The target was a DUF465 domain-containing protein from Pseudomonadota.

Target sequence: MTDDAFDEVTSLQARLEALRGEHRDLDEAIARLADSPSDDELLLRRLKKRKLAIKDRITVVERMLQPDDLA

Starting minibinder sequence: PSPVERLRAFARRVDPDDSILDILDRMIDIVAEGSDDDARSLATIALSIILGHSGEAGRDYGPITYALTRAVIRGVSHSELVAVLRRERRAAA

Folding the sequences together gives this model.
């Protein structure tokens, strides 16, 4: 019988890896668009906004995986 | 007008209240008329539409966004782009 606390940690770790994968893919898409003529300025702005949102979600999940952090 | 021009015009008319299913249907109709010469432009505009609507509607279309981001990175053919959009349309229904 598995511990529910272990299941929650495993689920958060899987979500963290998915978020990190998406963040890397967004970086690559931004880099590819930066190599072309800048007709895609609106798309670049939207991709960068999405990347920031993903980074914020990564930060939240990372904090949930740490023992009570003590500054 | 070219499929690229038609898709850009559609992008300007997307409303926050439009359903994602209607948006995908309209995009598929336009994108299907393209060719391999248009595929990169069509993929980038399609991704821009989804990202813009997601922000304005306050909804997360994660699977669609991810699929289109991957398509832009890989530089898919026109037929692969149409297949991606149709698959995501079916999944969203």
């Amino acid at each position: 019988m598995t511990d529910d606390a272990f299941d929650e940690v495993t689920s958060l770790q899987a979500r963290l890896e998915a978020l990190r994968g998406e963040h890397r893919d967004l970086d690559e898409a931004i880099a590819r668009l930066a190599d072309s003529p800048s007709d895609d300025e609106l798309l670049l702005r939207r991709l960068k906004k999405r990347k920031l949102a993903i980074k914020d979600r990564i930060t939240v999940v990372e904090r949930m995986l740490q023992p009570d952090d003590l500054a | 007008p070219s499929p690229v021009e038609r898709l850009r015009a559609f992008a300007r008319r997307v409303d926050p209240d439009d359903s994602i299913l209607d948006i995908l249907d309209r995009m598929i109709d336009i994108v299907a008329e393209g060719s391999d010469d248009d595929a990169r432009s069509l993929a980038t505009i399609a991704l821009s539409i989804i990202l813009g609507h997601s922000g304005e509607a306050g909804r997360d279309y994660g699977p669609i966004t991810y699929a289109l981001t991957r398509a832009v990175i890989r530089g898919v053919s026109h037929s692969e782009l149409v297949a991606v959009l149709r698959r995501e349309r079916r999944a969203a229904a």

None of these binders was made or assayed; all structures and binding effects were predicted by computation.

The first step was R40H/T44I, in binder helix 3, where R40 had only grazed target R32 and T44 had rested against target L43. The pair was predicted to disfavor complex formation, and the starting sequence remained the working design. The variant could not be placed reliably on the target, and the effects of its two substitutions could not be separated.

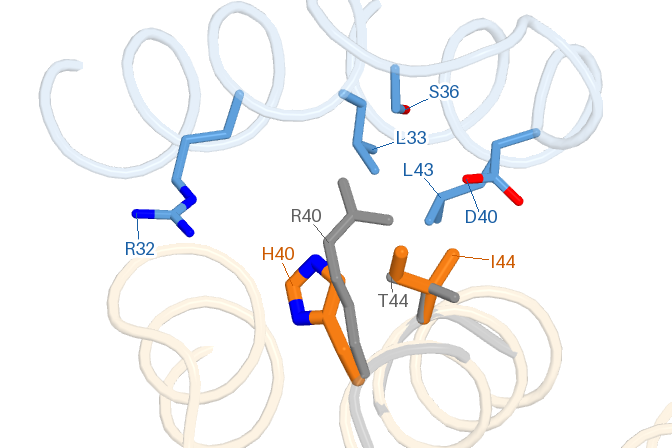
R40H/T44I overlaid on the earlier pose near target R32, D40 and L43, with old side chains gray, new ones orange and target residues blue. These views use one predicted model apiece and draw its polar contacts as dashes; the description keeps to bonds found in a majority of the models.

L47E changed another helix 3 residue that leaned on target L43. In the prediction, this mutant looked like a step backward. No dependable pose emerged, but a carboxylate would plausibly be costly to bury against a leucine.

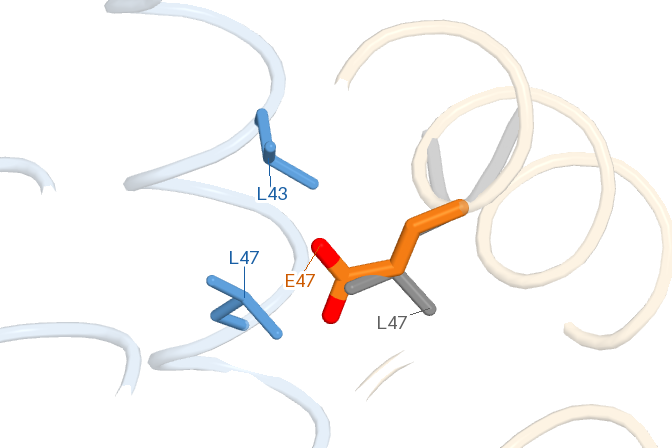
Binder L47E overlaid on the earlier pose, beside target L43 and L47.

L51W enlarged a helix 3 leucine that lay against target R46, L47 and R50. Its computed effect was to reduce binding. The binder's placement was uncertain, and the indole may have been too bulky for the site.

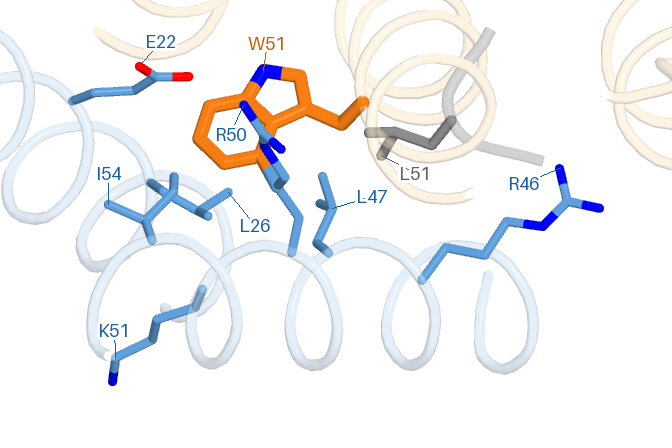
L51W among target residues including L26, R46, L47 and R50.

L51T offered the same three target residues a smaller, polar side chain. It likely disfavored complex formation, according to the model. Again there was no trustworthy pose, though threonine would presumably cover less of the nonpolar surface formed by the target's leucine and arginine stems.

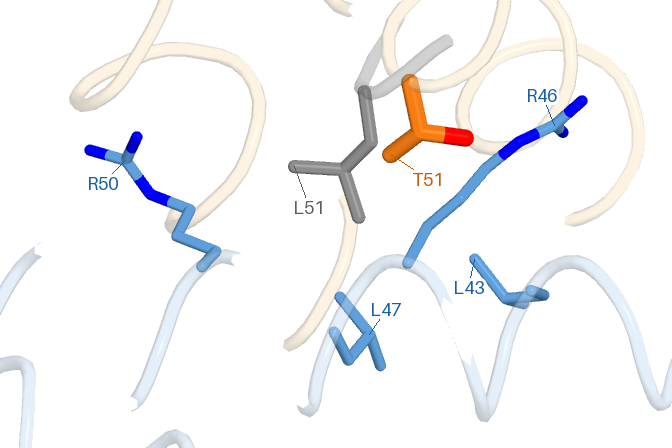
L51T with target L43, R46, L47 and R50.

S48D replaced a helix 3 serine that touched target L43 and hydrogen-bonded to target R46 through both backbone and side chain. The mutant looked like a loss in predicted binding. An aspartate near an arginine might have formed a salt bridge, but with no reliable pose, the contacts could not explain the result.

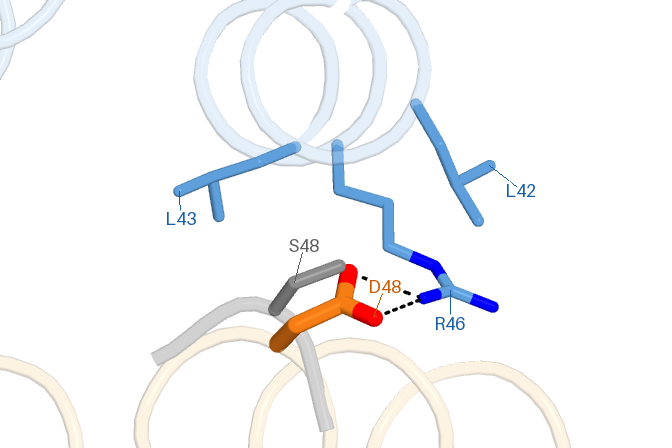
S48D beside target L42, L43 and R46.

In helix 4, Y66R replaced a tyrosine that hydrogen-bonded to target D25. Its effect was to improve predicted binding greatly, and the variant became the working design. The arginine formed a salt bridge with target D25, lay along target G21 and E22, and hydrogen-bonded to the backbone of that glycine. Binder I73 also gained packing against target R32. A long, positive side chain probably suited this acidic patch better than a neutral ring.

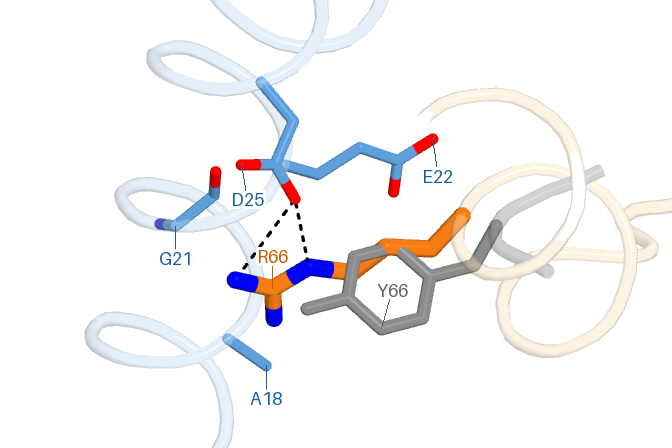
Y66R with target A18, G21, E22 and D25.

The next step, L47F, put an aromatic ring in place of the binder leucine adjoining target L43. It was predicted to disfavor complex formation strongly, and no convincing pose was found. Since glutamate had also fared poorly, the position seemed to need both the nonpolar character and the shape of leucine.

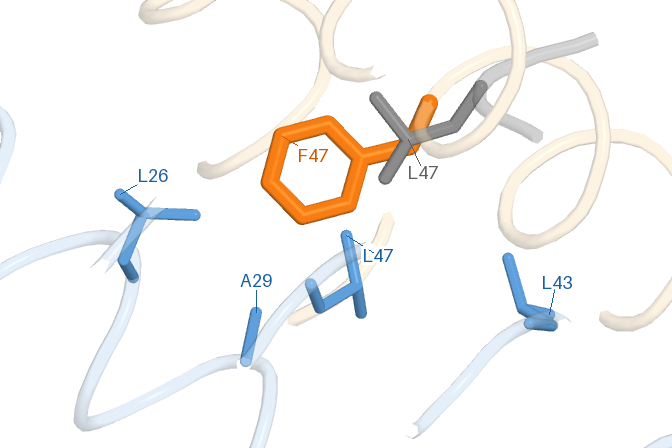
Binder L47F near target L26, A29, L43 and L47.

L51I exchanged the leucine against target R46, L47 and R50 for its isomer. As modelled, the mutant looked like a setback. Isoleucine reached the same three residues, so the contacts alone did not explain the loss; branching nearer the backbone may have spoiled the fit.

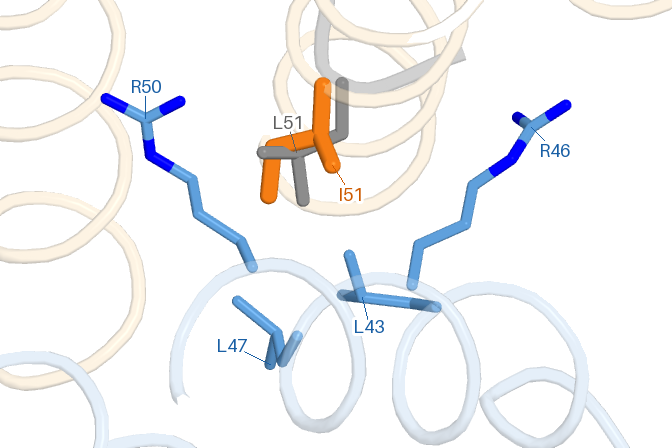
L51I with target L43, R46, L47 and R50.

I73Q altered a helix 4 residue that nestled against target D25, E28, A29 and R32, with a backbone hydrogen bond to the last. Its computed effect was a large reduction in binding. The binder adopted a different pose, in which the glutamine met target R46. The nonpolar isoleucine had probably helped anchor the original arrangement.

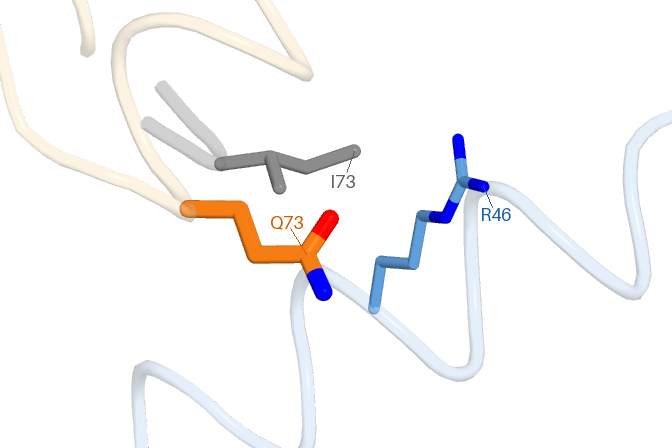
I73Q near target R46, with the earlier binder overlaid on the new pose.

T65I, also in helix 4, replaced a threonine that only brushed target E22 and R50. The prediction was that it favored complex formation, and it joined Y66R in the working design. Isoleucine packed against target R50, suggesting that the larger nonpolar group made use of the arginine's hydrocarbon stem.

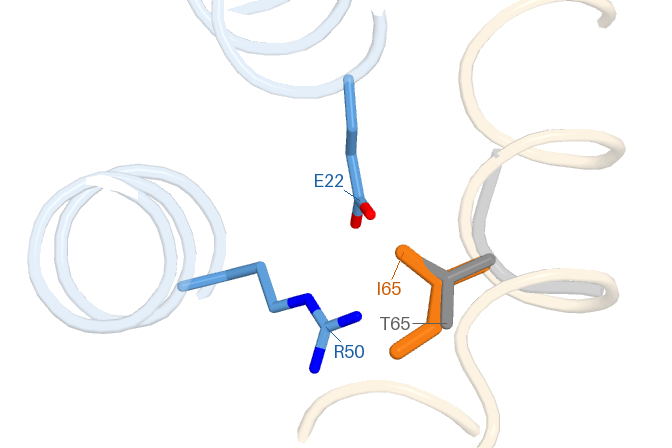
T65I with target E22 and R50.

G55L added a side chain at a helix 3 position that had no consistent target contact. In predicted binding the mutant looked like a wash, and it was not kept at this step. Leucine reached target R46 and K49, but touching these flexible side chains apparently contributed little.

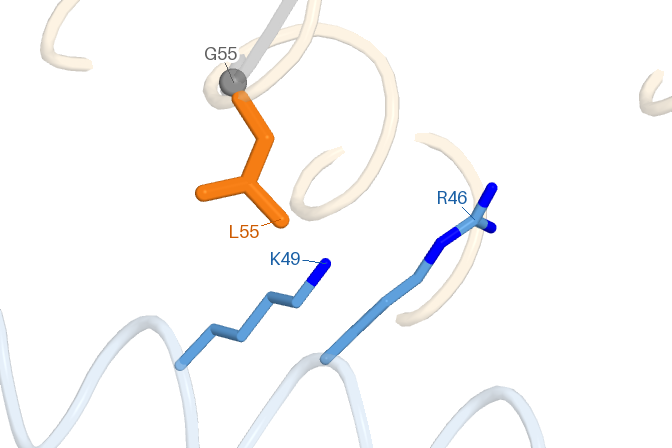
G55L beside target R46 and K49.

R8K/S48F changed both a helix 1 arginine with no lasting target contact and the serine that engaged target L43 and R46. The combined effect was to reduce predicted binding. Binder K8 stayed out of the interface, while F48 lay against target L42, L43 and R46, keeping only the backbone hydrogen bond. Binder T44, T69 and I73 lost their packing against target L43, L26 and D25, respectively. The ring may have nudged the helices apart, although neither substitution was examined alone.

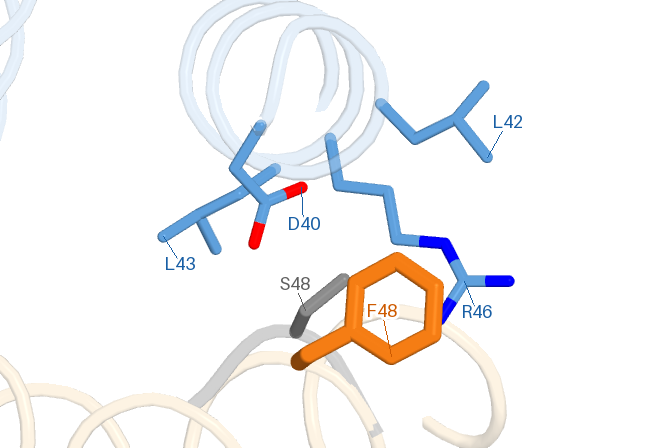
S48F with target D40, L42, L43 and R46.

R66L removed the arginine that lay along target G21 and E22 and paired with target D25. It was expected to disfavor complex formation, so the arginine stayed. Leucine scarcely reached target E22 and D25, supporting the inference that charge and reach mattered here.

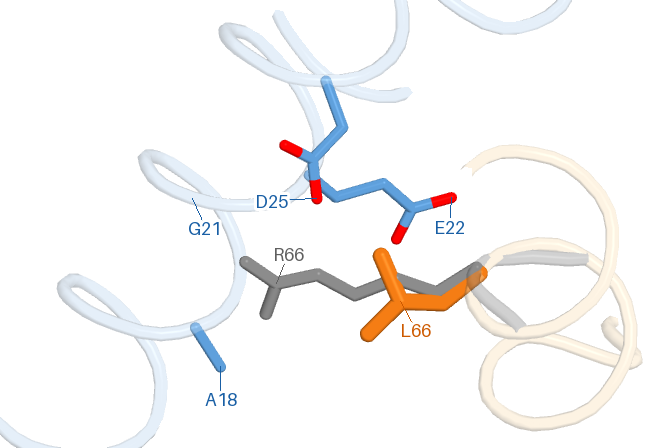
R66L near target A18, G21, E22 and D25.

T44R/G55L replaced the threonine against target L43 together with the glycine that lacked a steady partner. This mutant looked like an improvement in modelled binding, and both substitutions entered the working design. Binder R44 packed against target L33 and L43 and formed a salt bridge with D40 in a target loop, while binder L55 met target K49. Because G55L alone had been neutral, the gain probably came from the arginine, either by itself or in concert with the leucine.

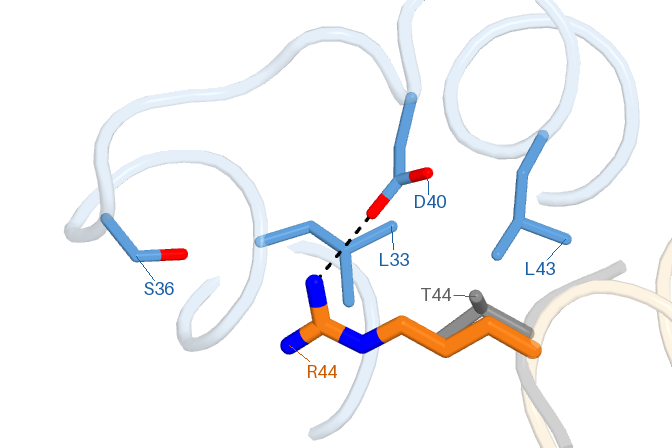
T44R with target L33, S36, D40 and L43.

S48M returned to the serine that touched target L43 and hydrogen-bonded to target R46. It did essentially nothing to predicted binding and was set aside. Methionine contacted target L42, L43 and R46 and retained the backbone hydrogen bond, so added packing may have offset the loss of the hydroxyl's bond.

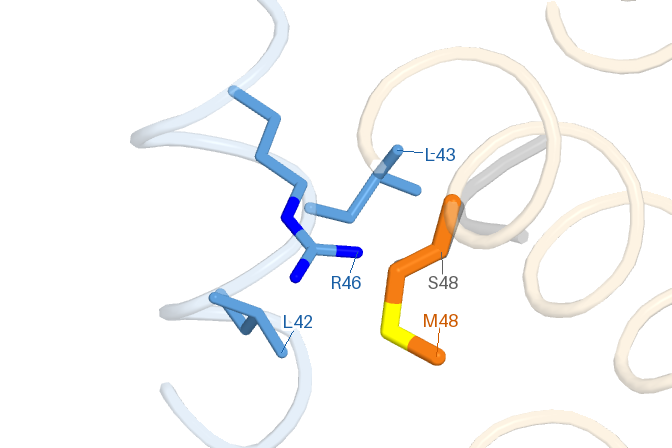
S48M beside target L42, L43 and R46.

L51F/E56G changed the leucine against target R46, L47 and R50 and a helix 3 glutamate that skimmed target R46. The pair was computed to disfavor complex formation strongly. Phenylalanine kept the leucine's partners and added target L43, whereas G56 made no steady contact. Binder S48, L55 and T69 lost packing against target L43, K49 and L26, respectively. Crowding by the ring or a helix loosened by glycine could have contributed.

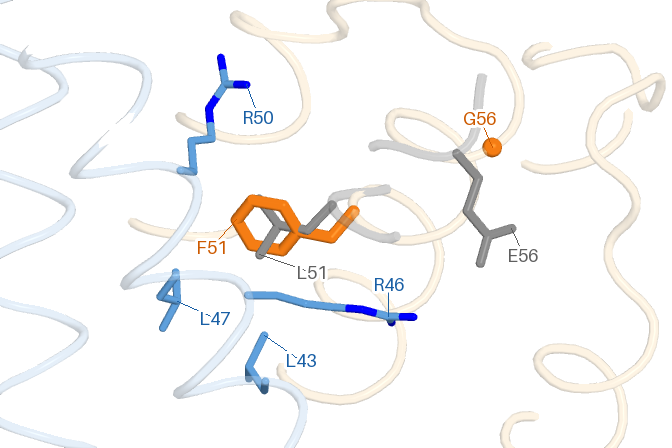
L51F/E56G with target L43, R46, L47 and R50.

L55F enlarged the leucine resting on target K49. The mutant looked no better or worse in the prediction, and leucine was retained. The ring met the same lysine, and binder R44 gained packing against target D40. Position 55 appeared tolerant of very different sizes.

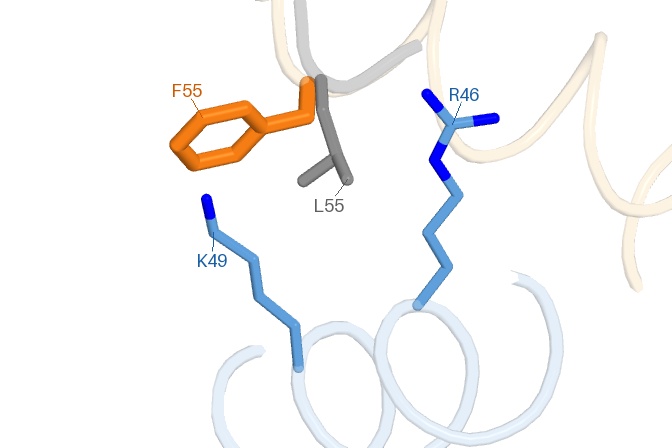
L55F beside target R46 and K49.

L51F/I65H altered two residues that both contacted target R50, with L51 also meeting target R46 and L47. The effect was to reduce predicted binding sharply. Phenylalanine lay against target L26, L47 and R50, and histidine still touched target R50. Binder R44 gained packing against target D40, but binder T69 lost target L26. The histidine's share was unknown, although both variants containing F51 were consistent with a site too tight for a ring.

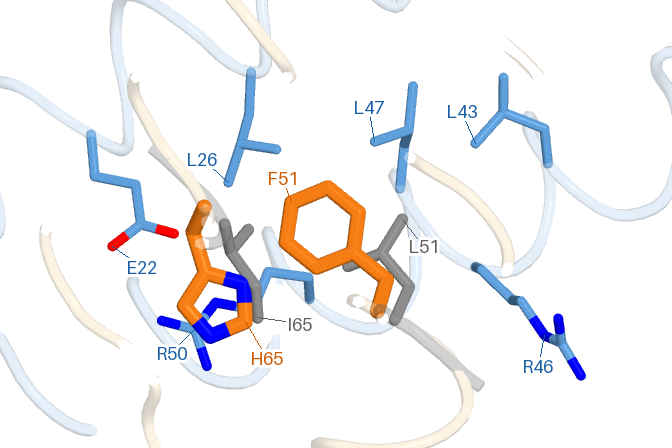
L51F/I65H among target residues including L26, R46, L47 and R50.

G62H replaced a helix 4 glycine in marginal contact with target E22 and R50. It likely left complex formation unaffected, as modelled, and was not adopted. Histidine touched target A18 and E22 and hydrogen-bonded to the latter. Binder S54 and the backbone of binder D60 gained hydrogen bonds to target R50, while binder R66 shifted its packing from target E22 to D25 and binder I73 lost its backbone bond to target R32. The gains and losses may have cancelled.

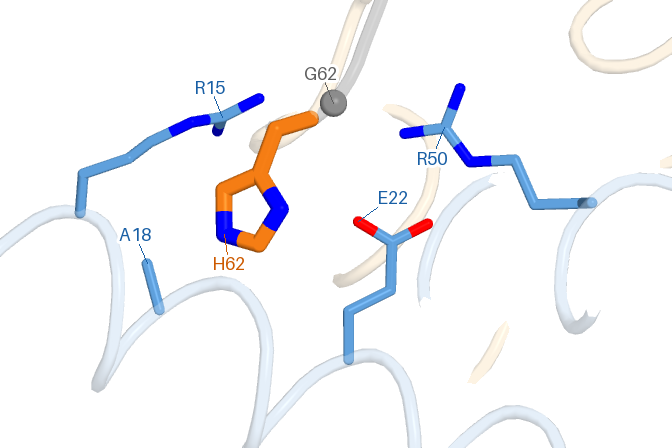
G62H with target R15, A18, E22 and R50.

The best design overall carried T44R/G55L/T65I/Y66R. It was predicted to bind far better than the starting sequence, through a confidently modelled interface.

Final sequence: PSPVERLRAFARRVDPDDSILDILDRMIDIVAEGSDDDARSLARIALSIILGHSLEAGRDYGPIIRALTRAVIRGVSHSELVAVLRRERRAAA

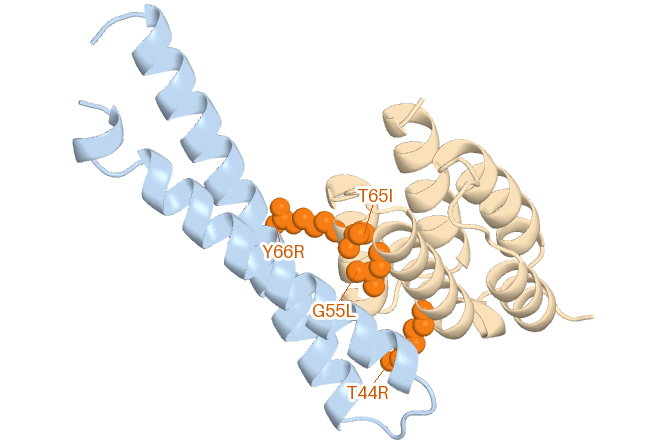
The whole final complex, with the target pale blue, the binder pale orange and the side chains that differ from the start as orange spheres.

The predictions favored a binder that paired the target's charges around a closely fitted nonpolar center. In helix 3, that meant leucine at 47 against target L43 and leucine at 51 against target R46, L47 and R50, with serine at 48 bonding to target R46, although methionine served about as well. In helix 4, it meant isoleucine at 65 against target R50 and at 73 against target D25, E28, A29 and R32. Arginine was favored at 66, for target D25, and probably at 44, for target D40. Binder D60, T69 and R70 were never varied, but D60 formed salt bridges with target R50 and R57, T69 lay against target D25 and L26, and R70 paired with target D25.

The predictions argued against acidic residues at binder positions 47 and 48, leucine at 66, glutamine at 73, and every replacement tried at 51. Variants with aromatic rings at 47, 48 or 51 all fared worse, though some carried a second substitution. Larger side chains at 55 and 62 added contacts without, on their own, improving predicted binding.